Engineer: The target is the diversity-generating retroelement protein Avd, from Planctomycetota, possibly just one domain of it: MSESKNHQELIVITKTYDLILWSCNHTGKFPRNHRFVLGERLERNLYDLLELLIRSKYTKQRLELLEQANLLLEVLRFQMRLAKDLKCLKAESYGFAARALEEIGKLLGSWIKSSRPKV

The starting design is an 84-residue minibinder: SEAEEDAAENASLRAEIEEYLRRVEDPESRAQLEKLLPLVDRIEREDAEADEDDDDDDERRAFRRRVRRTLRLFVRLFAAELAQ

Backbone model:
């Protein structure tokens, strides 16, 4: 196996980007009363997550950024569920988003673990 | 002006994406980069529509500038991976 931490880091970044594309297509279809509050906040948090992940590749203090990203994932999980509960996402779409966030979370958790100082 | 600066930055991002699209030979990489163009279109449209009639929200302009910056970082990271 010659795959590096760089390859795994790119995978989580790319999956986050793909979720942005998917999510923007769906948030644009939200009912008007939820589009500019819930939809816009979902999009904002997804872009913030992407920025944190990319910046984590370029800083020595990446653990702090990665932990902020992990907190954003928790917020995103609640926002996607709220979108389902408010009928902005159908159950199938919510399932896709939830699985995508779960996979990003696993990769991020692995990145956080590998970034901790060794004892 | 900020409006002129934003328009120039949008054009610069689009040009950078299109430059990489001309170079990329891998179909999957091409498809990935092509997905960015609708996002740039949206930024350009929202910048144009927010000029004076509906723009009471500096936060939305700041958000779009951050989105543009984030997309540029992603494009450059992706292009660095293609150089291998």
């Amino acid at each position: 196996m010659s795959e590096s931490k760089n390859h795994q880091e790119l995978i989580v970044i790319t999956k986050t980007y793909d979720l942005i594309l998917w999510s923007c297509n769906h948030t644009g279809k939200f009912p008007r009363n939820h589009r500019f509050v819930l939809g816009e906040r979902l999009e904002r948090n997804l872009y913030d997550l992407l920025e944190l992940l990319i910046r984590s590749k370029y800083t020595k203090q990446r653990l702090e950024l990665l932990e902020q990203a992990n907190l954003l994932l928790e917020v995103l999980r609640f926002q996607m569920r709220l979108a389902k509960d408010l009928k902005c996402l159908k159950a199938e779409s919510y399932g896709f988003a939830a699985r995508a966030l779960e996979e990003i979370g696993k990769l991020l958790g692995s990145w956080i673990k590998s970034s901790r100082p060794k004892v | 002006s900020e409006a002129e600066e934003d328009a120039a930055e949008n054009a610069s991002l689009r040009a950078e994406i299109e430059e990489y699209l001309r170079r990329v030979e891998d179909p999957e990489s091409r498809a990935q980069l092509e997905k960015l163009l609708p996002l740039v279109d949206r930024i350009e449209r929202e910048d144009a529509e927010a000029d004076e009639d509906d723009d009471d929200d500096d936060e939305r302009r700041a958000f779009r500038r951050r989105v543009r910056r984030t997309l540029r970082l992603f494009v450059r990271l992706f292009a660095a991976e293609l150089a291998q």

How does it sit?

Analyst: The structures and outcomes here are all computed, not measured. The binder rests its second and third helices on a mostly helical face of Avd. In helix 2, Q32, K35, L36 and L39 cover target Y17, D18 and L21, while R42 pairs with target E43. Helix 3 runs from R60, at target E40, past target Y47 and I54, to L77 and E81, at target L10.

Engineer: The first trial is R66N+T70R. Binder R66 forms salt bridges with target D48 and E51, and T70 lies against target L50 and E51. What happens?

Analyst: Predicted affinity falls sharply, and the binder has no reliable placement. A long arginine may not fit where threonine sat, but the two substitutions can't be judged separately. The starting design remains the template, the best so far on which each trial builds.

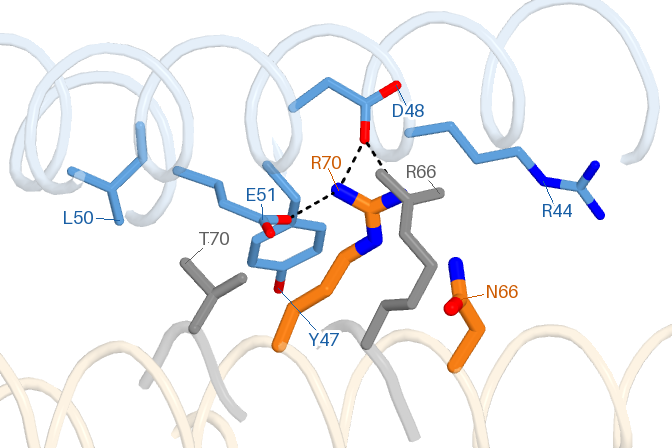
R66N+T70R near target D48, L50 and E51, with old side chains gray, new ones orange and target residues blue. The close-ups each come from a single predicted structure, whose polar contacts are dashed; the text counts only contacts that most of the models share.

Engineer: What about R66Q alone, at that same arginine bridging target D48 and E51?

Analyst: Predicted affinity is about unchanged, so the template stays. Glutamine hydrogen-bonds to target D48, which suggests a neutral polar group can stand in for the charge.

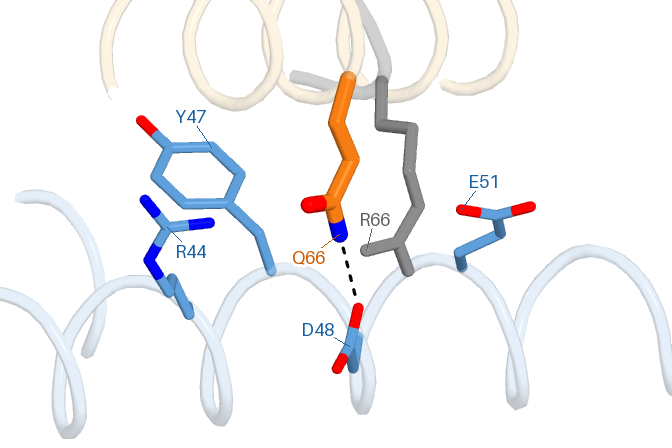
R66Q beside target R44, Y47, D48 and E51.

Engineer: Next is R60G+L77N. Binder R60 leans on target E40 and pairs with its charge, and L77 touches target L10, I13 and K57.

Analyst: This is expected to be a much weaker binder, with no dependable pose, and it is dropped. Glycine can destabilize a helix, and asparagine is a poor partner for greasy side chains. Either or both could be responsible.

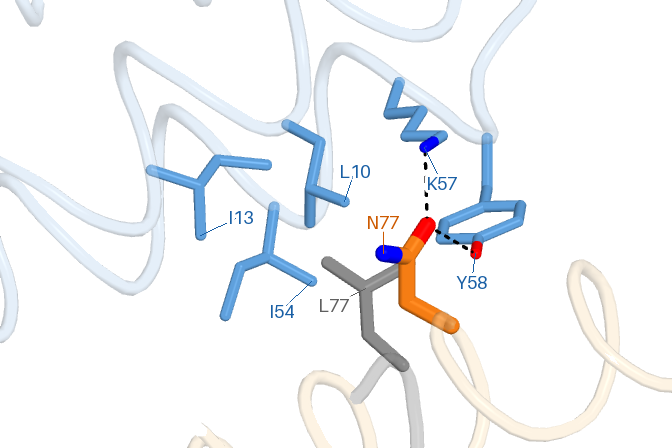
L77N among target L10, I13, I54, K57 and Y58.

Engineer: And L77F, at that leucine against target L10, I13 and K57?

Analyst: Predicted affinity rises, and L77F enters the template. The ring keeps the same partners, while binder F74 gains target L50 and binder E81 forms a salt bridge with target K57. Binder R60 and F63 lose some packing farther away. The larger hydrophobic side chain probably fills this patch more fully.

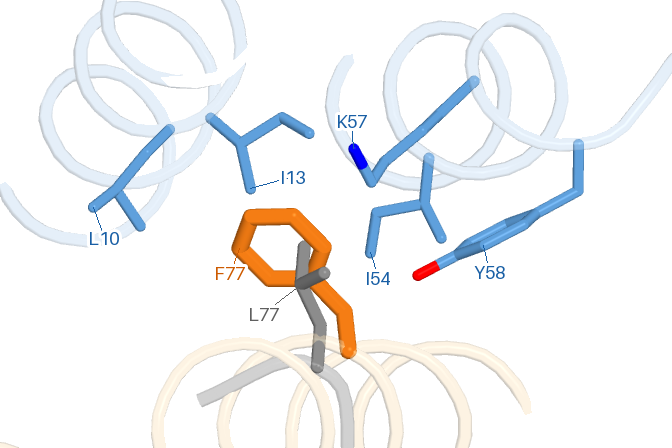
L77F with target L10, I13, I54, K57 and Y58 around it.

Engineer: How does E46L fare? Binder E46, in helix 2, has no lasting contact with the target.

Analyst: Predicted affinity decreases, so the glutamate stays. Leucine makes no steady contact either, and although binder R42 and R60 gain packing with target C24 and E40, the contacts don't explain the decline.

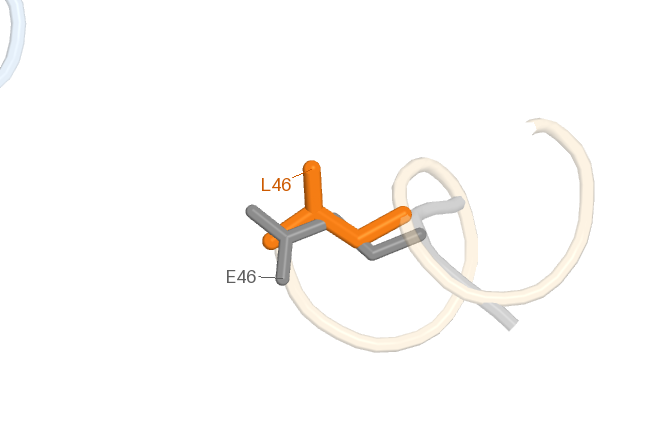
E46L, with no target residue close enough to be drawn.

Engineer: Now K35R+R69Q. In the template, binder K35 lies across target Y17 and L21, and R69 forms a salt bridge with target E51.

Analyst: There is no real change in predicted affinity, and neither is kept. R35 still touches target L21 and pairs with target D18, while Q69 loses steady contact. The gain and loss may cancel, or both may matter little.

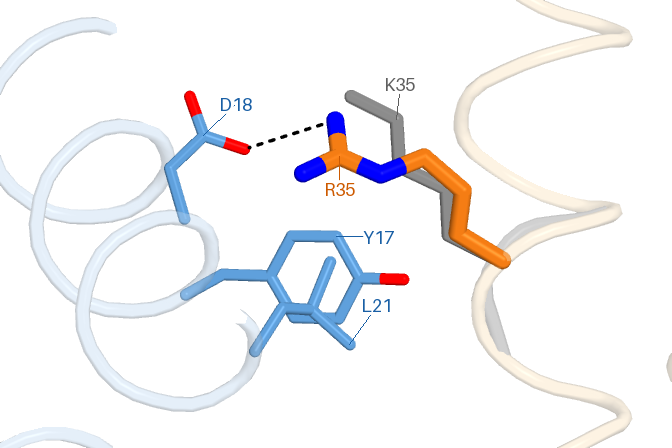
K35R next to target Y17, D18 and L21.

Engineer: Binder V67 rests against target Y47. What does V67W do?

Analyst: It brings a steep fall in predicted affinity, and the complex can't be modelled with confidence. Tryptophan is probably too bulky for the space beside target Y47, so valine stays.

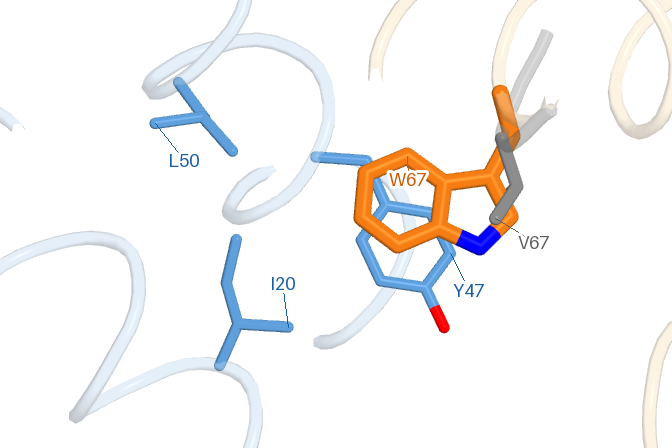
V67W near target I20, Y47 and L50.

Engineer: Then E81I. Binder E81 touches target L10 and makes the salt bridge with target K57.

Analyst: The design is expected to be a weaker binder and is set aside. Isoleucine keeps the L10 contact but can't pair with the lysine, and the bridge from binder R66 to target E51 also goes. This end of the helix seems to benefit from a polar tip.

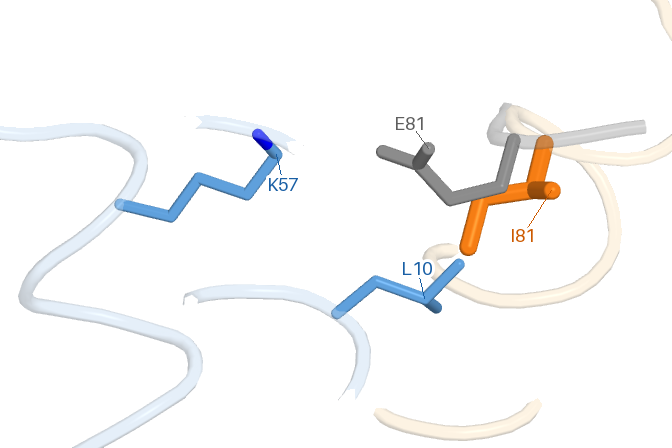
E81I beside target L10 and K57.

Engineer: R42E reverses the charge of the binder arginine paired with target E43. What follows?

Analyst: Predicted affinity decreases greatly, and the template keeps R42. Glutamate has no steady target contact, and binder R66 again lets go of target E51. Replacing attraction to E43 with repulsion is the likely cause.

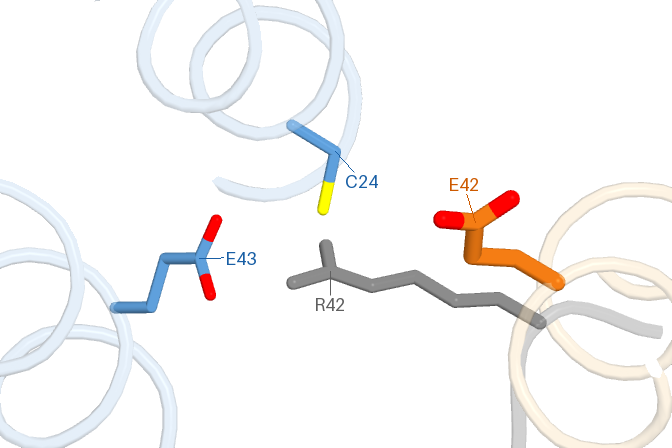
R42E with target C24 and E43.

Engineer: What about L36A? Binder L36 sits against target Y17 and has a backbone hydrogen bond to it.

Analyst: Predicted affinity increases, so L36A joins L77F in the template. Alanine keeps the hydrogen bond, which needs no particular side chain, but gives up the packing. Binder Q32 now reaches target T14 and binder R42 reaches target C24, though the bridge from binder R66 to target E51 is lost. A smaller residue may let helix 2 settle more comfortably.

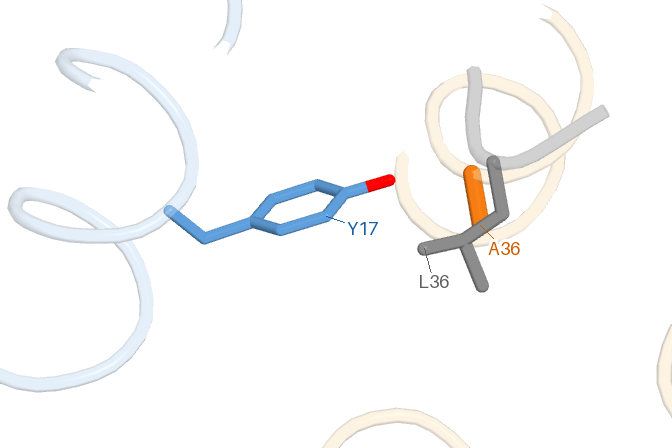
L36A next to target Y17.

Engineer: Next comes D56K+V67S. Binder D56 has no steady target partner, and V67 touches target Y47.

Analyst: Predicted affinity holds about level, and the pair isn't adopted. K56 finds no partner either, serine still touches target Y47, and binder L39 picks up target Y17.

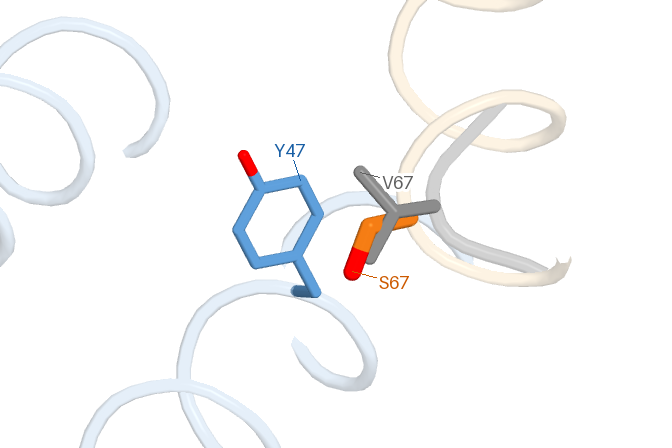
V67S against target Y47.

Engineer: And F63H? In this template, binder F63 lies along target R44.

Analyst: It is expected to bind about as well, so phenylalanine stays. Histidine lies along the same arginine, suggesting that a smaller, more polar ring can do this job.

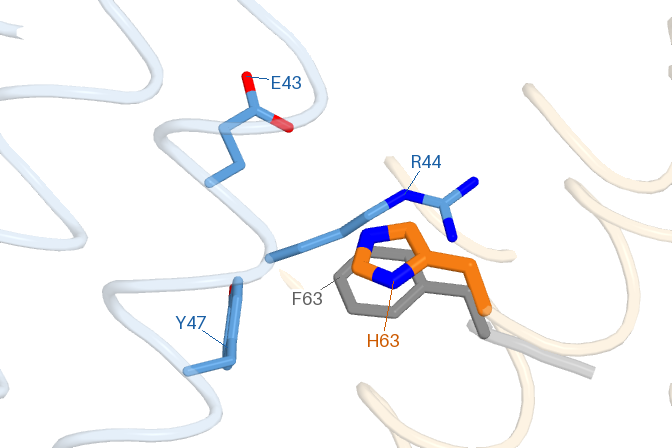
F63H near target E43, R44 and Y47.

Engineer: What does V67S do by itself, replacing the valine at target Y47?

Analyst: Again predicted affinity hardly moves, and the template is unchanged. Serine keeps the contact, and binder R42 adds a hydrogen bond to the backbone of target C24. Taken with the tryptophan result, size appears to matter more here than hydrophobicity.

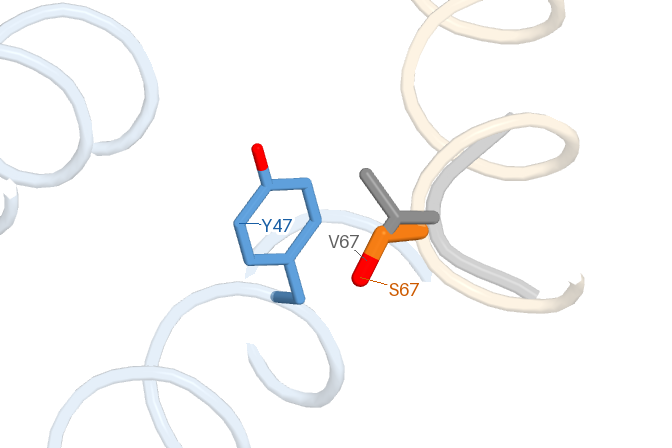
V67S, made alone, beside target Y47.

Engineer: Now Y20V+R66Q. Binder Y20, in helix 1, has no lasting target contact, and R66 now sits close to the like charge of target R44.

Analyst: This is expected to be a stronger binder, and both substitutions enter the template. Q66 hydrogen-bonds to target D48, while V20 remains without a target partner. Binder A36 gains packing with target Y17, binder L39 reaches target C24, and binder E59 makes a backbone hydrogen bond with target R44. Binder Q32 and K35 give up some contacts.

Relief of charge repulsion may help, as may a change within the binder around position 20. R66Q alone was neutral on an earlier template, so neither substitution can take the credit.

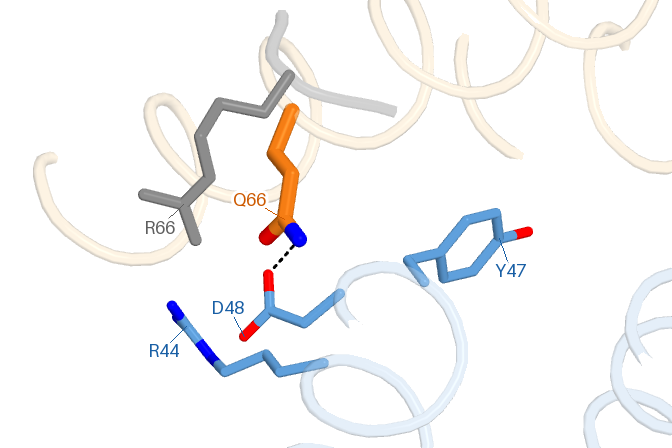
R66Q among target R44, Y47 and D48.

Engineer: How about R60Y? Binder R60 touches target F36, in a loop, and forms a salt bridge with target E40.

Analyst: Predicted affinity stays much the same, and arginine is retained. Tyrosine rests against target E40, so that salt bridge seems replaceable by packing.

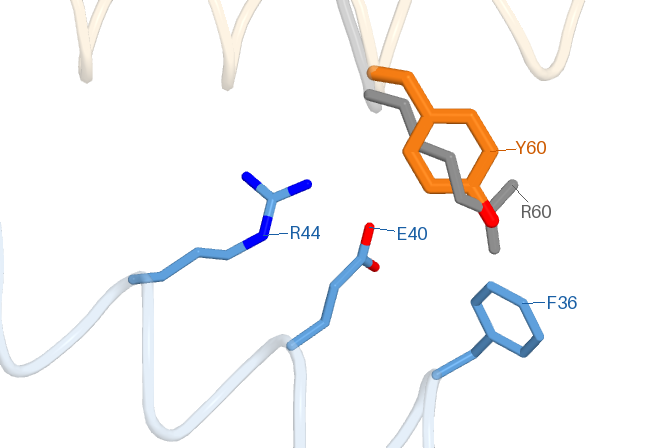
R60Y near target F36, E40 and R44.

Engineer: Then L33A+F77N. Binder L33 only grazes target Y17, and F77 nestles among target L10, I13, K57 and Y58.

Analyst: Predicted affinity falls a long way, and both are discarded. A33 still grazes Y17. N77 hydrogen-bonds to target K57 and Y58 but leaves L10 and I13, and binder A36 loses its packing with target Y17. Lost hydrophobic cover at 77 would fit the earlier trials there, though L33A could also loosen the binder's own fold.

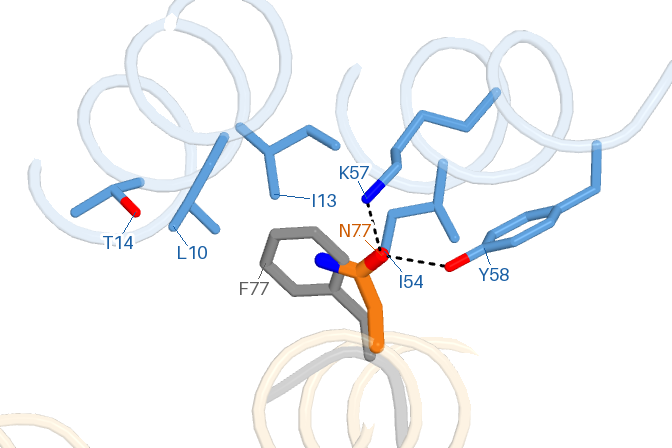
F77N among target L10, I13, T14, I54, K57 and Y58.

Engineer: What happens with F63E+F74Y? Binder F63 now contacts target E40, E43, R44 and Y47, and F74 sits among target I13, Y17, L50 and I54.

Analyst: The expected result is a far weaker binder, so the template stands. E63 loses the ring's packing and puts a negative charge near target E40. Y74 keeps its neighbors but brings a hydroxyl into largely nonpolar surroundings. Binder L39, E59 and T70 also lose contacts. Both substitutions could be costly, and their shares are unknown.

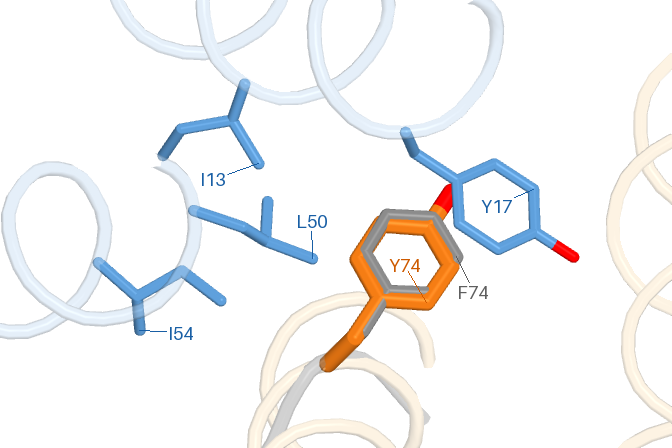
F74Y surrounded by target I13, Y17, L50 and I54.

Engineer: Which design comes out best overall?

Analyst: The one carrying Y20V+L36A+R66Q+L77F. Its predicted affinity is far higher than the starting design's, and its interface is modelled with confidence.

Its sequence is: SEAEEDAAENASLRAEIEEVLRRVEDPESRAQLEKALPLVDRIEREDAEADEDDDDDDERRAFRRQVRRTLRLFVRFFAAELAQ

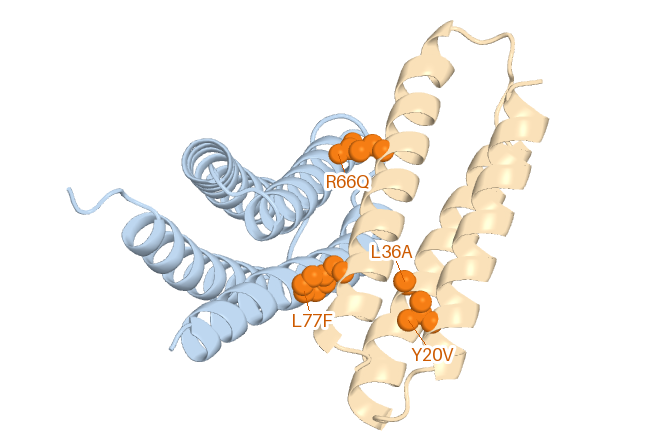
The final complex, with the target pale blue, the binder pale orange and side chains that differ from the start as orange spheres.

Engineer: So what does this target want from a binder?

Analyst: The predictions favor hydrophobic cover over target L10, I13, Y17, L50 and I54, supplied by binder F74 and F77, with phenylalanine preferred to leucine at 77. They favor small binder residues beside the target's tyrosines: alanine at 36 for Y17, and valine or serine at 67 for Y47. Around that core, they favor binder R42 opposite target E43, and binder E81 near target K57 and Y58. There is more latitude in the binder at 60, where arginine or tyrosine serves, at 63, where phenylalanine or histidine does, and at 66, where glutamine can replace arginine.

In the binder, they disfavor tryptophan at 67, glutamate at 42, isoleucine at 81 and leucine at 46. Asparagine at 77, glycine at 60, alanine at 33, glutamate at 63, tyrosine at 74, asparagine at 66 and arginine at 70 also call for caution, though each lowers predicted affinity as part of a pair and is never tried alone.